Designing a nanobody against an Lrp/AsnC family regulator

An arginine sits at the end of a helix on our target, a long, positively charged side chain in a patch rich in glutamate and aspartate. The protein is an Lrp/AsnC family transcriptional regulator from Rhodobacterales, and the binder is a nanobody. The structures and binding effects described here may be plausible, but all are computed and none is measured.

Target sequence: MSTCVFIQLRCKPGTTYEVANEIVLRELHSELYSTSGNYDLLLKLYVDEDNDVGKFVNDNLLDIPNIERSLTTLTFKAF

Starting nanobody: QVQLQESGGGLVQPGGSLRLSCAASGTSSLSGGTGWYRQAPGKERELVASIYSTGYTRYAESVEGRFTISRDNVKNTLYLQMNSLKPEDTAMYYCRDYRSSSWGQGTQVTVSS

In silico complex, binder last:
């Protein structure tokens, strides 16, 4: 069973599409959108229930260049 | 979960060639993105090459034109062909599956004059 996680990413100016392309190529996302506001990308993904969400996010996002900040939102129940 | 095992490292003279292999086991194929990384003594681990499910590849500037990443989906094996090796290519080489965040144990490549 998998947990749905949302991640907002702030990218270095001018690099948002480069970051998005790498996420798509690695097939990390369920959904990926560019957004207005304080963050540049909104990423929806599923983490296997047996995995540490924090470790998964760090391991899969940390070596993608040009990410300045991330905000991870866990979910508990879908209606 | 993917389990990864590297092989093919060794000692080689400058200008020589090696072919590294990374066998995946214990789960389904290397269906997402995969790549080779390397770590020299006293340095941070760095990306060498990636190959994605689409067949698209990317290379570090320092190895472009000399190294070729490929994948055999029947054998569930990732390869790195390394030509025109230089002393600065000396490092422990690791394969990685991006989706599972799995790493191999590493294989040593030493290029010495």
């Amino acid at each position: 069973m998998s947990t749905c996680v949302f991640i907002q990413l702030r990218c270095k100016p001018g690099t948002t599409y480069e970051v998005a392309n790498e996420i798509v190529l690695r097939e990390l996302h369920s959904e990926l959108y560019s957004t207005s506001g304080n963050y540049d990308l909104l990423l929806k993904l599923y983490v296997d229930e047996d995995n540490d969400v924090g470790k998964f996010v760090n391991d899969n996002l940390l070596d993608i260049p040009n990410i300045e900040r991330s905000l991870t939102t866990l979910t508990f129940k879908a209606f | 979960q993917v389990q990864l095992q590297e092989s093919g490292g060794g000692l080689v003279q400058p200008g020589g060639s090696l072919r590294l292999s990374c066998a995946a086991s214990g789960t389904s194929s290397l269906s997402g993105g995969t790549g080779w990384y390397r770590q020299a003594p006293g340095k941070e681990r760095e990306l060498v090459a990636s190959i994605y499910s689409t067949g698209y590849t990317r290379y570090a500037e320092s190895v472009e034109g000399r190294f070729t990443i490929s994948r055999d989906n029947v054998k569930n094996t990732l390869y790195l062909q390394m030509n025109s090796l230089k002393p600065e290519d000396t490092a422990m080489y690791y394969c990685r599956d991006y989706r599972s965040s799995s790493w191999g144990q590493g294989t040593q490549v030493t290029v010495s004059s």

Numbering runs sequentially along each chain, with no antibody scheme, so that arginine is the target's R26. A script picks the swaps, always in the binder, and each candidate is compared with the reference, the best design so far. The starting nanobody is the first reference, and it has no reliable placement on the target.

With S31->R/Y52->H/S53->T/R58->V, predicted binding weakens. These swaps add a positive charge to CDR1, the first binding loop, and remove one from CDR2 while reshaping that loop's surface. Neither version settles convincingly on the target, so contacts cannot explain the drop.

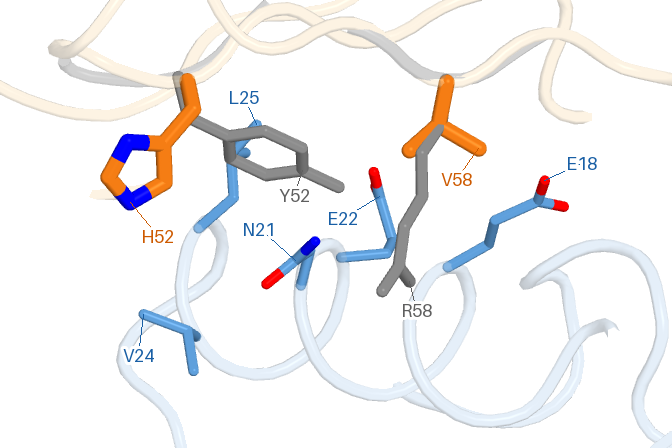
Y52->H/R58->V near target E22 and L25, with the old binder laid onto the new pose, old side chains in gray, new ones in orange and target residues in blue. Each close-up shows one of several predicted models, with close polar atoms joined by dashes; the text goes by what most predictions agree on, which may be fewer bonds.

Once S31->L is in place, binding is expected to stay about level with the reference. A hydrophobic side chain at this CDR1 position leaves the placement uncertain, and the starting sequence stays.

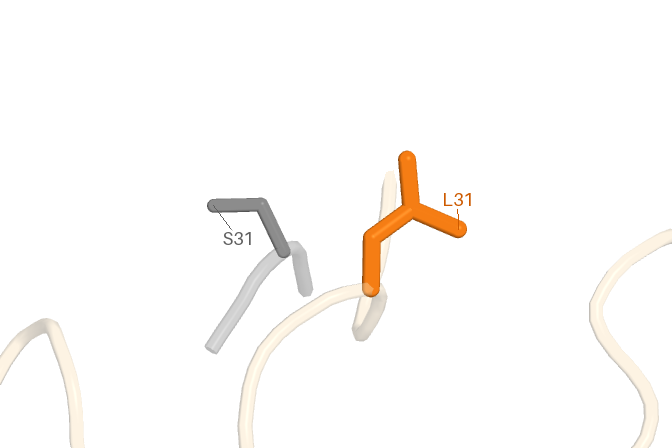
S31->L, with no target residue close enough to draw.

S53->R/S100->K on the target: a probable improvement. The nanobody now takes up a well-defined position. In CDR2, its R53 lies against target E27 and forms a salt bridge, while in CDR3, K100 makes a backbone hydrogen bond to target N60. Extra positive charge plausibly suits this acidic patch, although neither swap can take the credit alone. Both enter the reference.

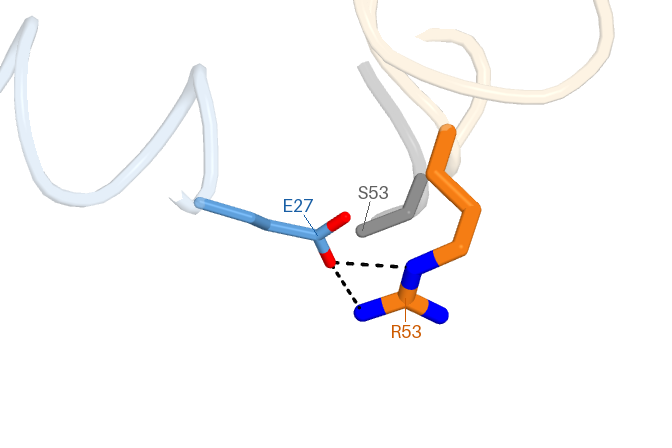
S53->R beside target E27.

For Y52->H/Y98->Q, predicted affinity falls far below the reference. Binder Y52 had been hydrogen bonding to target E22 and resting against E22 and L25, while binder Y98 lay against target R26. With a smaller ring at one position and no ring at the other, the candidate has no dependable placement. Lost aromatic packing is a likely cause, and both tyrosines stay.

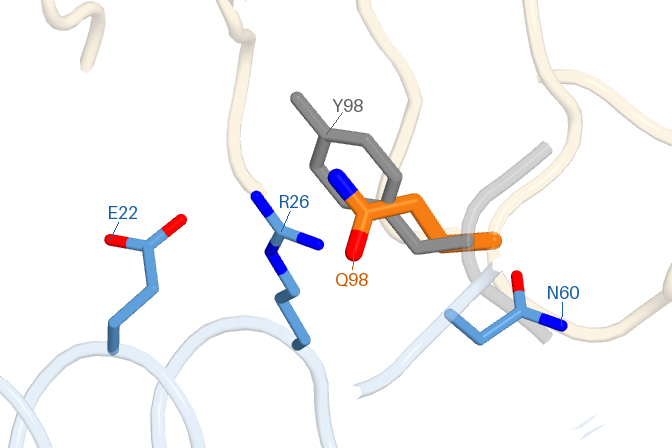
Y98->Q laid onto the earlier design's pose, with target E22, R26 and N60.

After K100->R, the binder is predicted to roughly match the reference in affinity. The arginine only grazes target D48 and N60, and the backbone hydrogen bond to N60 disappears, but neighboring binder S101 picks up a bond to that same residue. With the charge preserved, this looks like an even trade. The reference keeps K100.

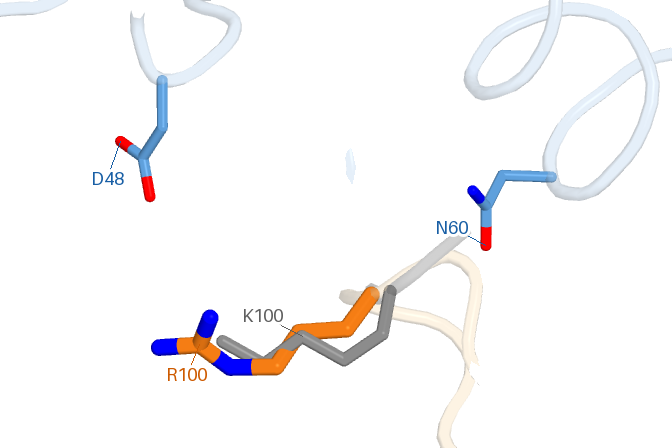
K100->R with target D48 and N60.

With Y52->N/R53->N/R58->L/Y98->D, modelled binding weakens sharply. The binder gives up the salt bridges from its R53 to target E27 and its R58 to target E22, along with the rings that covered target L25 and R26. It also brings an aspartate toward an already acidic surface. Any of these could contribute to the loss of a clear binding position, and the candidate is dropped.

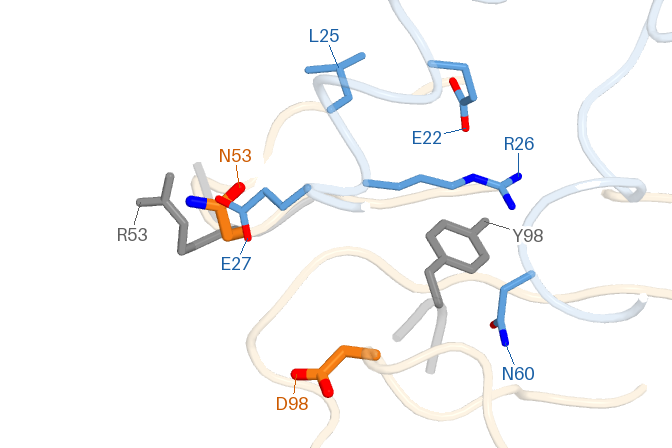
R53->N/Y98->D laid onto the earlier design's pose, with target E22, L25, R26, E27 and N60.

Once R58->K is made, binding is expected to increase over the reference. Lysine keeps the salt bridge that arginine made with target E22, using a more compact charged group. Elsewhere, binder K100 loses its backbone bond to target N60, and binder W103 loses its hydrogen bond and packing with target D59. The contacts do not account for the gain, but K58 is carried forward.

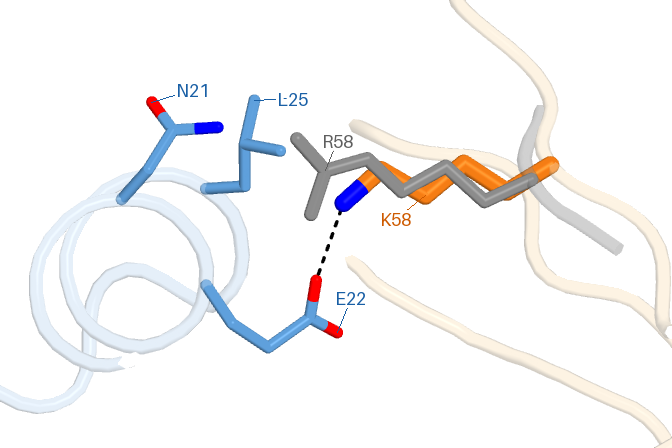
R58->K with target N21, E22 and L25.

R96->H on the target: a probable gain in binding. The old CDR3 arginine looked productive, forming a salt bridge with target D63, leaning on D59, and hydrogen bonding to N60 and the backbone of D59. However, it also held a positive charge close to target R26. Histidine, shorter and mostly neutral, keeps only the bond to N60.

Meanwhile, binder W103 regains its hold on target D59, and binder S101 settles against target F56. Relief from repulsion and a better fit nearby may outweigh the lost salt bridge, a reminder that a well-connected residue can still carry a cost. H96 joins the reference.

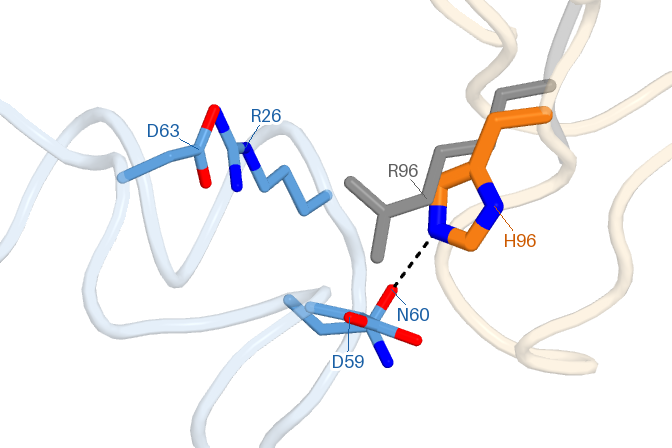
R96->H among target R26, D59, N60 and D63.

For Y56->W/D97->G/R99->K/S101->L, computed affinity falls relative to the reference. Parts of CDR3 look busier. Where binder R99 only skimmed the surface, K99 lies against target E27 and F56 and makes backbone-mediated bonds with E27 and N60. Binder L101 gives up serine's bond to N60 but nestles against target N51, K55 and F56, with a backbone bond to K55.

On the other hand, the bulkier W56 loses the packing that binder Y56 had on target L25. G97, like the aspartate before it, hardly reaches the target and may make the loop floppier. Either could offset the new contacts, but the effects cannot be separated, and none of the swaps is kept.

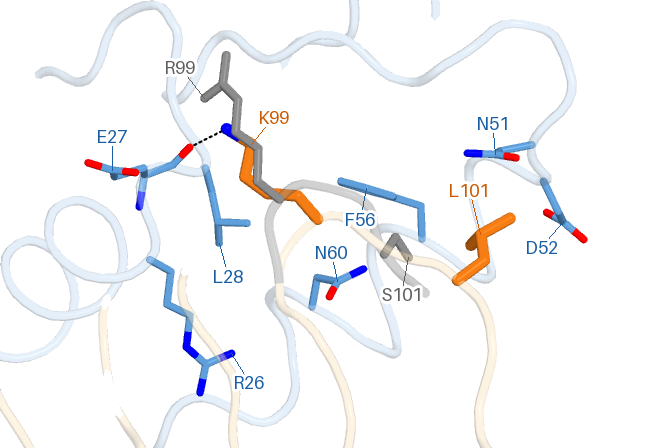
R99->K/S101->L with target E27, N51, F56 and N60.

After Y52->R, the binder shows a large predicted loss in affinity. Arginine might seem a natural partner for target E22, yet the candidate no longer docks convincingly. Tyrosine offers both a hydrogen bond to E22 and a flat ring against E22 and L25, and a flexible, charged chain apparently cannot replace that combination. Y52 stays.

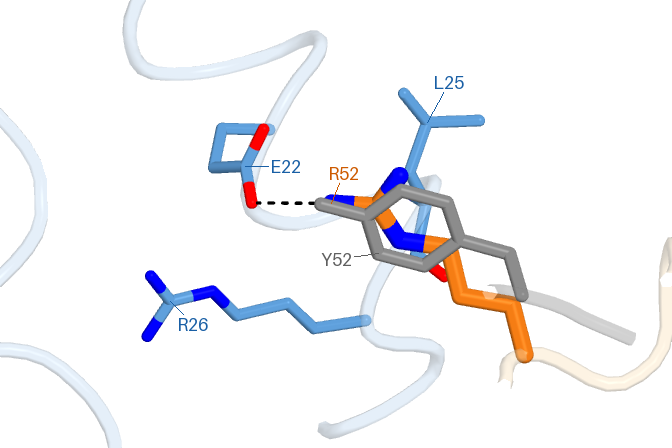
Y52->R with target E22, L25 and R26.

With Y52->E, predicted binding weakens greatly, and again no reliable placement emerges. Glutamate removes the ring and would put a negative charge beside target E22. Since both charges fare badly here, the simpler inference is that this spot depends on tyrosine's shape and hydrogen bonding. The reference is unchanged.

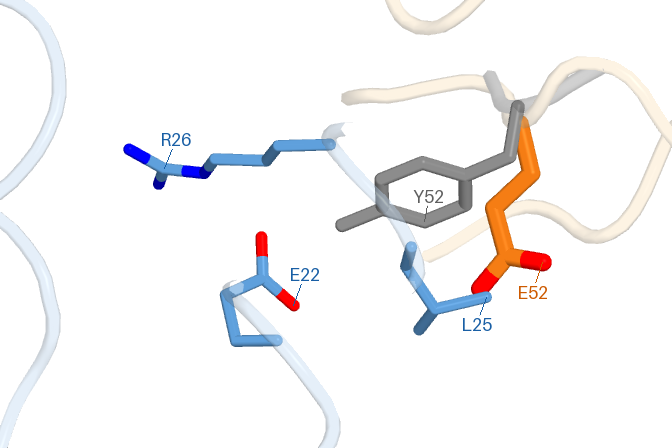
Y52->E laid onto the earlier design's pose, with target E22, L25 and R26.

Once Y98->F is introduced, binding is expected to rise above the reference. The swap removes only a hydroxyl, and the ring still lies against target R26. Binder F98 and K100 both gain backbone hydrogen bonds to target N60, while binder S101 leaves F56 and N60 to touch target N51 and make a backbone bond to K55. The ring seems to be the useful part, and trimming it may let CDR3 seat more comfortably. F98 is kept.

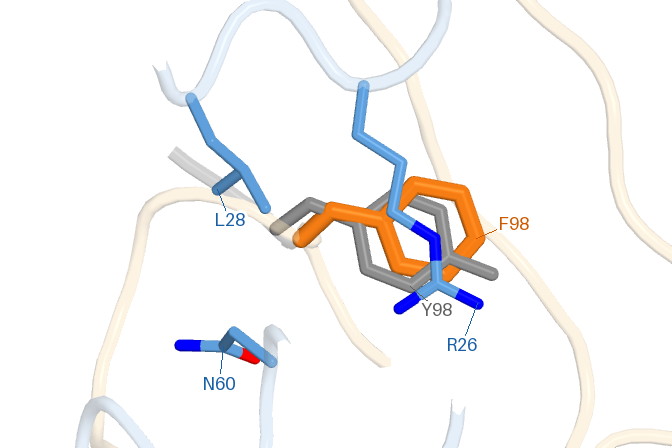
Y98->F with target R26, L28 and N60.

F98->Y/S101->N on the target: a probable impairment. The restored tyrosine retains the packing on target R26 and the backbone bond to N60. Binder N101 trades serine's contacts with target N51 and K55 for packing on F56 and D59 and hydrogen bonds to D59 and N60, while binder K100 loses its backbone bond. Tyrosine has already trailed phenylalanine here, so it may explain part of the decline. The reference retains F98 and S101.

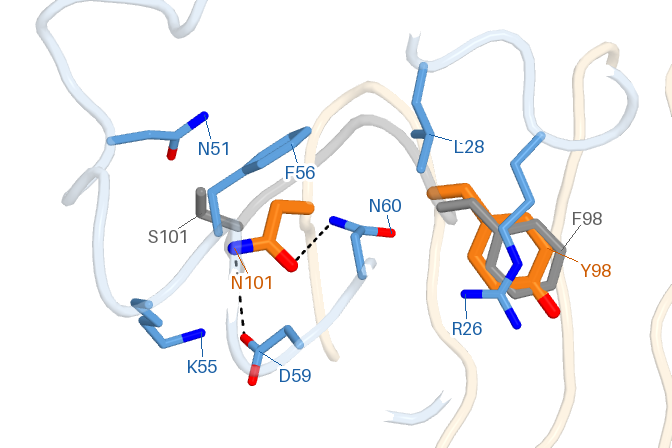
F98->Y/S101->N with target R26, N51, K55, F56, D59 and N60.

For G33->N/T34->L/Y56->V/T57->I, predicted affinity rises. In CDR1, glycine had only brushed target E27. Asparagine hydrogen bonds to E27 and to the backbone of target R26, and also rests against R26. A neutral amide is a plausible fit beside these opposite charges, since it can donate and accept hydrogen bonds without repelling either.

Binder V56 preserves the contact with target L25, while positions 34 and 57 make no lasting target contact before or after. Binder Y52 now reaches R26 too, and binder R53 stops packing against E27 but keeps its salt bridge. N33 is the most visible change, though its contribution is not isolated. All four swaps enter the reference.

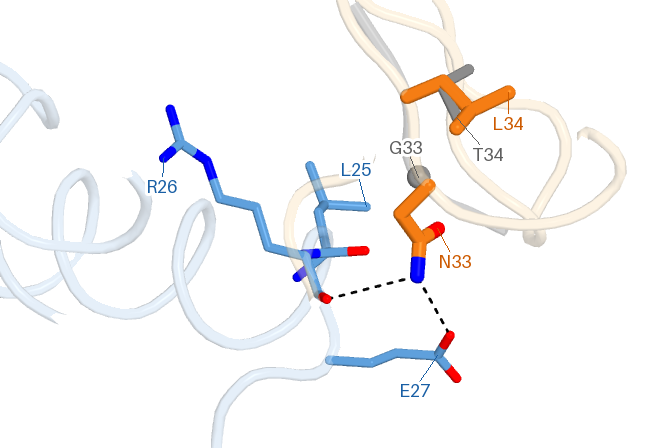
G33->N/T34->L with target L25, R26 and E27.

After F98->S, the binder is predicted to lose a great deal of affinity relative to the reference. Phenylalanine lay against target R26 and made a backbone bond to N60, whereas the serine version has no trustworthy placement. Serine could in principle make the same backbone bond, which points to the missing ring as the cause. F98 stays.

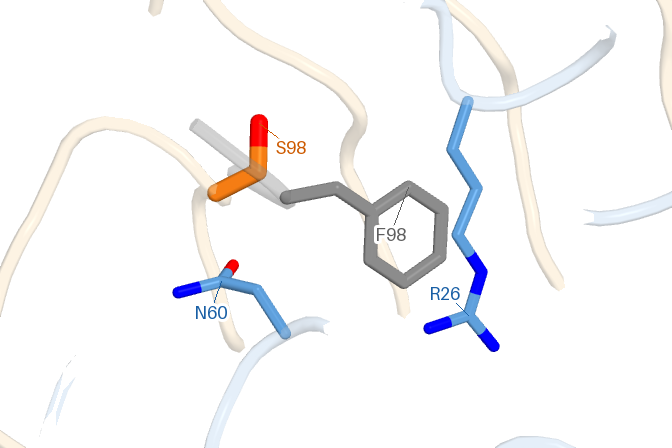
F98->S with target R26 and N60.

With R53->Y/F98->Q/R99->H/S101->A, modelled binding weakens drastically, and the binding position becomes uncertain. The swaps remove the charge that paired with target E27 and the ring that covered target R26. Binder R99 had made only glancing contacts, and S101 a backbone bond to target K55, so the first two swaps are the likelier culprits, though all four act together. The candidate is discarded.

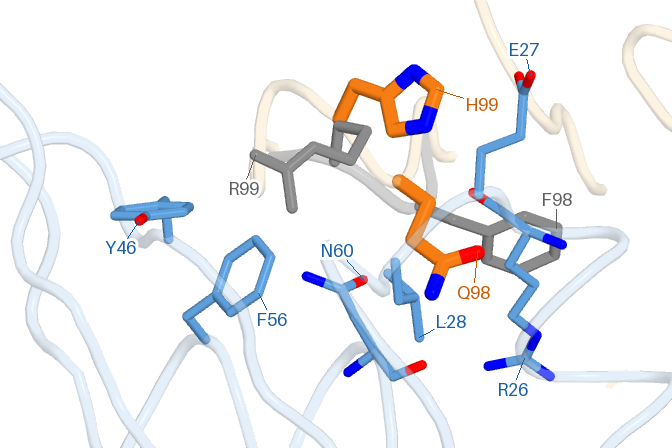
F98->Q/R99->H laid onto the earlier design's pose, with target R26, E27, L28, F56 and N60.

The best design overall carries G33->N/T34->L/S53->R/Y56->V/T57->I/R58->K/R96->H/Y98->F/S100->K. It is predicted to bind far better than the starting nanobody, with a confidently modelled interface.

Final sequence: QVQLQESGGGLVQPGGSLRLSCAASGTSSLSGNLGWYRQAPGKERELVASIYRTGVIKYAESVEGRFTISRDNVKNTLYLQMNSLKPEDTAMYYCHDFRKSSWGQGTQVTVSS

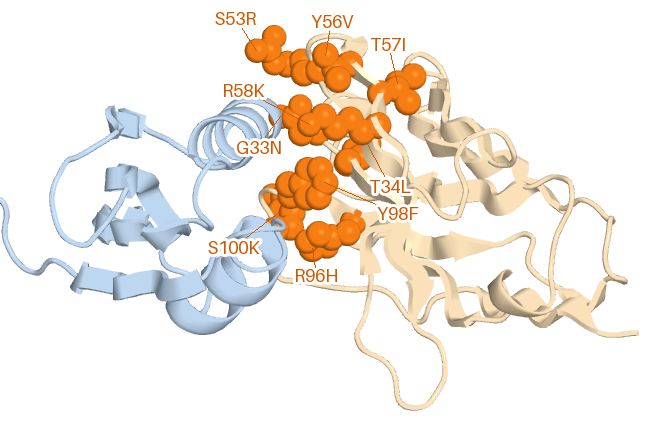
The whole final complex, with the target in pale blue, the binder in pale orange and side chains that differ from the start as orange spheres.

Against this target, the predictions favor a binder that surrounds R26 with aromatic and neutral polar side chains. The clearest preferences are tyrosine at binder position 52, spanning target E22, L25 and R26, and phenylalanine at 98, lying against R26. Positive charges fit where they meet the target's glutamates, with R53 at E27 and lysine preferred over arginine at 58, facing E22. Binder N33 beside target R26 and E27, and a hydrophobic V56 on target L25, suit the model too, though their support comes from a combined change.

Along the target's other helix, the favored design relies mostly on hydrogen bonds. Target N60 pairs with binder H96 and makes backbone-mediated bonds with F98 and K100, while binder S101 makes one with target K55. The nanobody framework helps, with W103 on target D59 and Y37 bonding to target D63.

The predictions argue against replacing the rings at 52 and 98 with small or charged side chains, stripping the charges that face the glutamates, or placing an arginine at 96, close to the target's own. They also caution against judging a swap by added contacts alone, since a compact side chain with compatible chemistry can come out ahead of one that touches more of the target.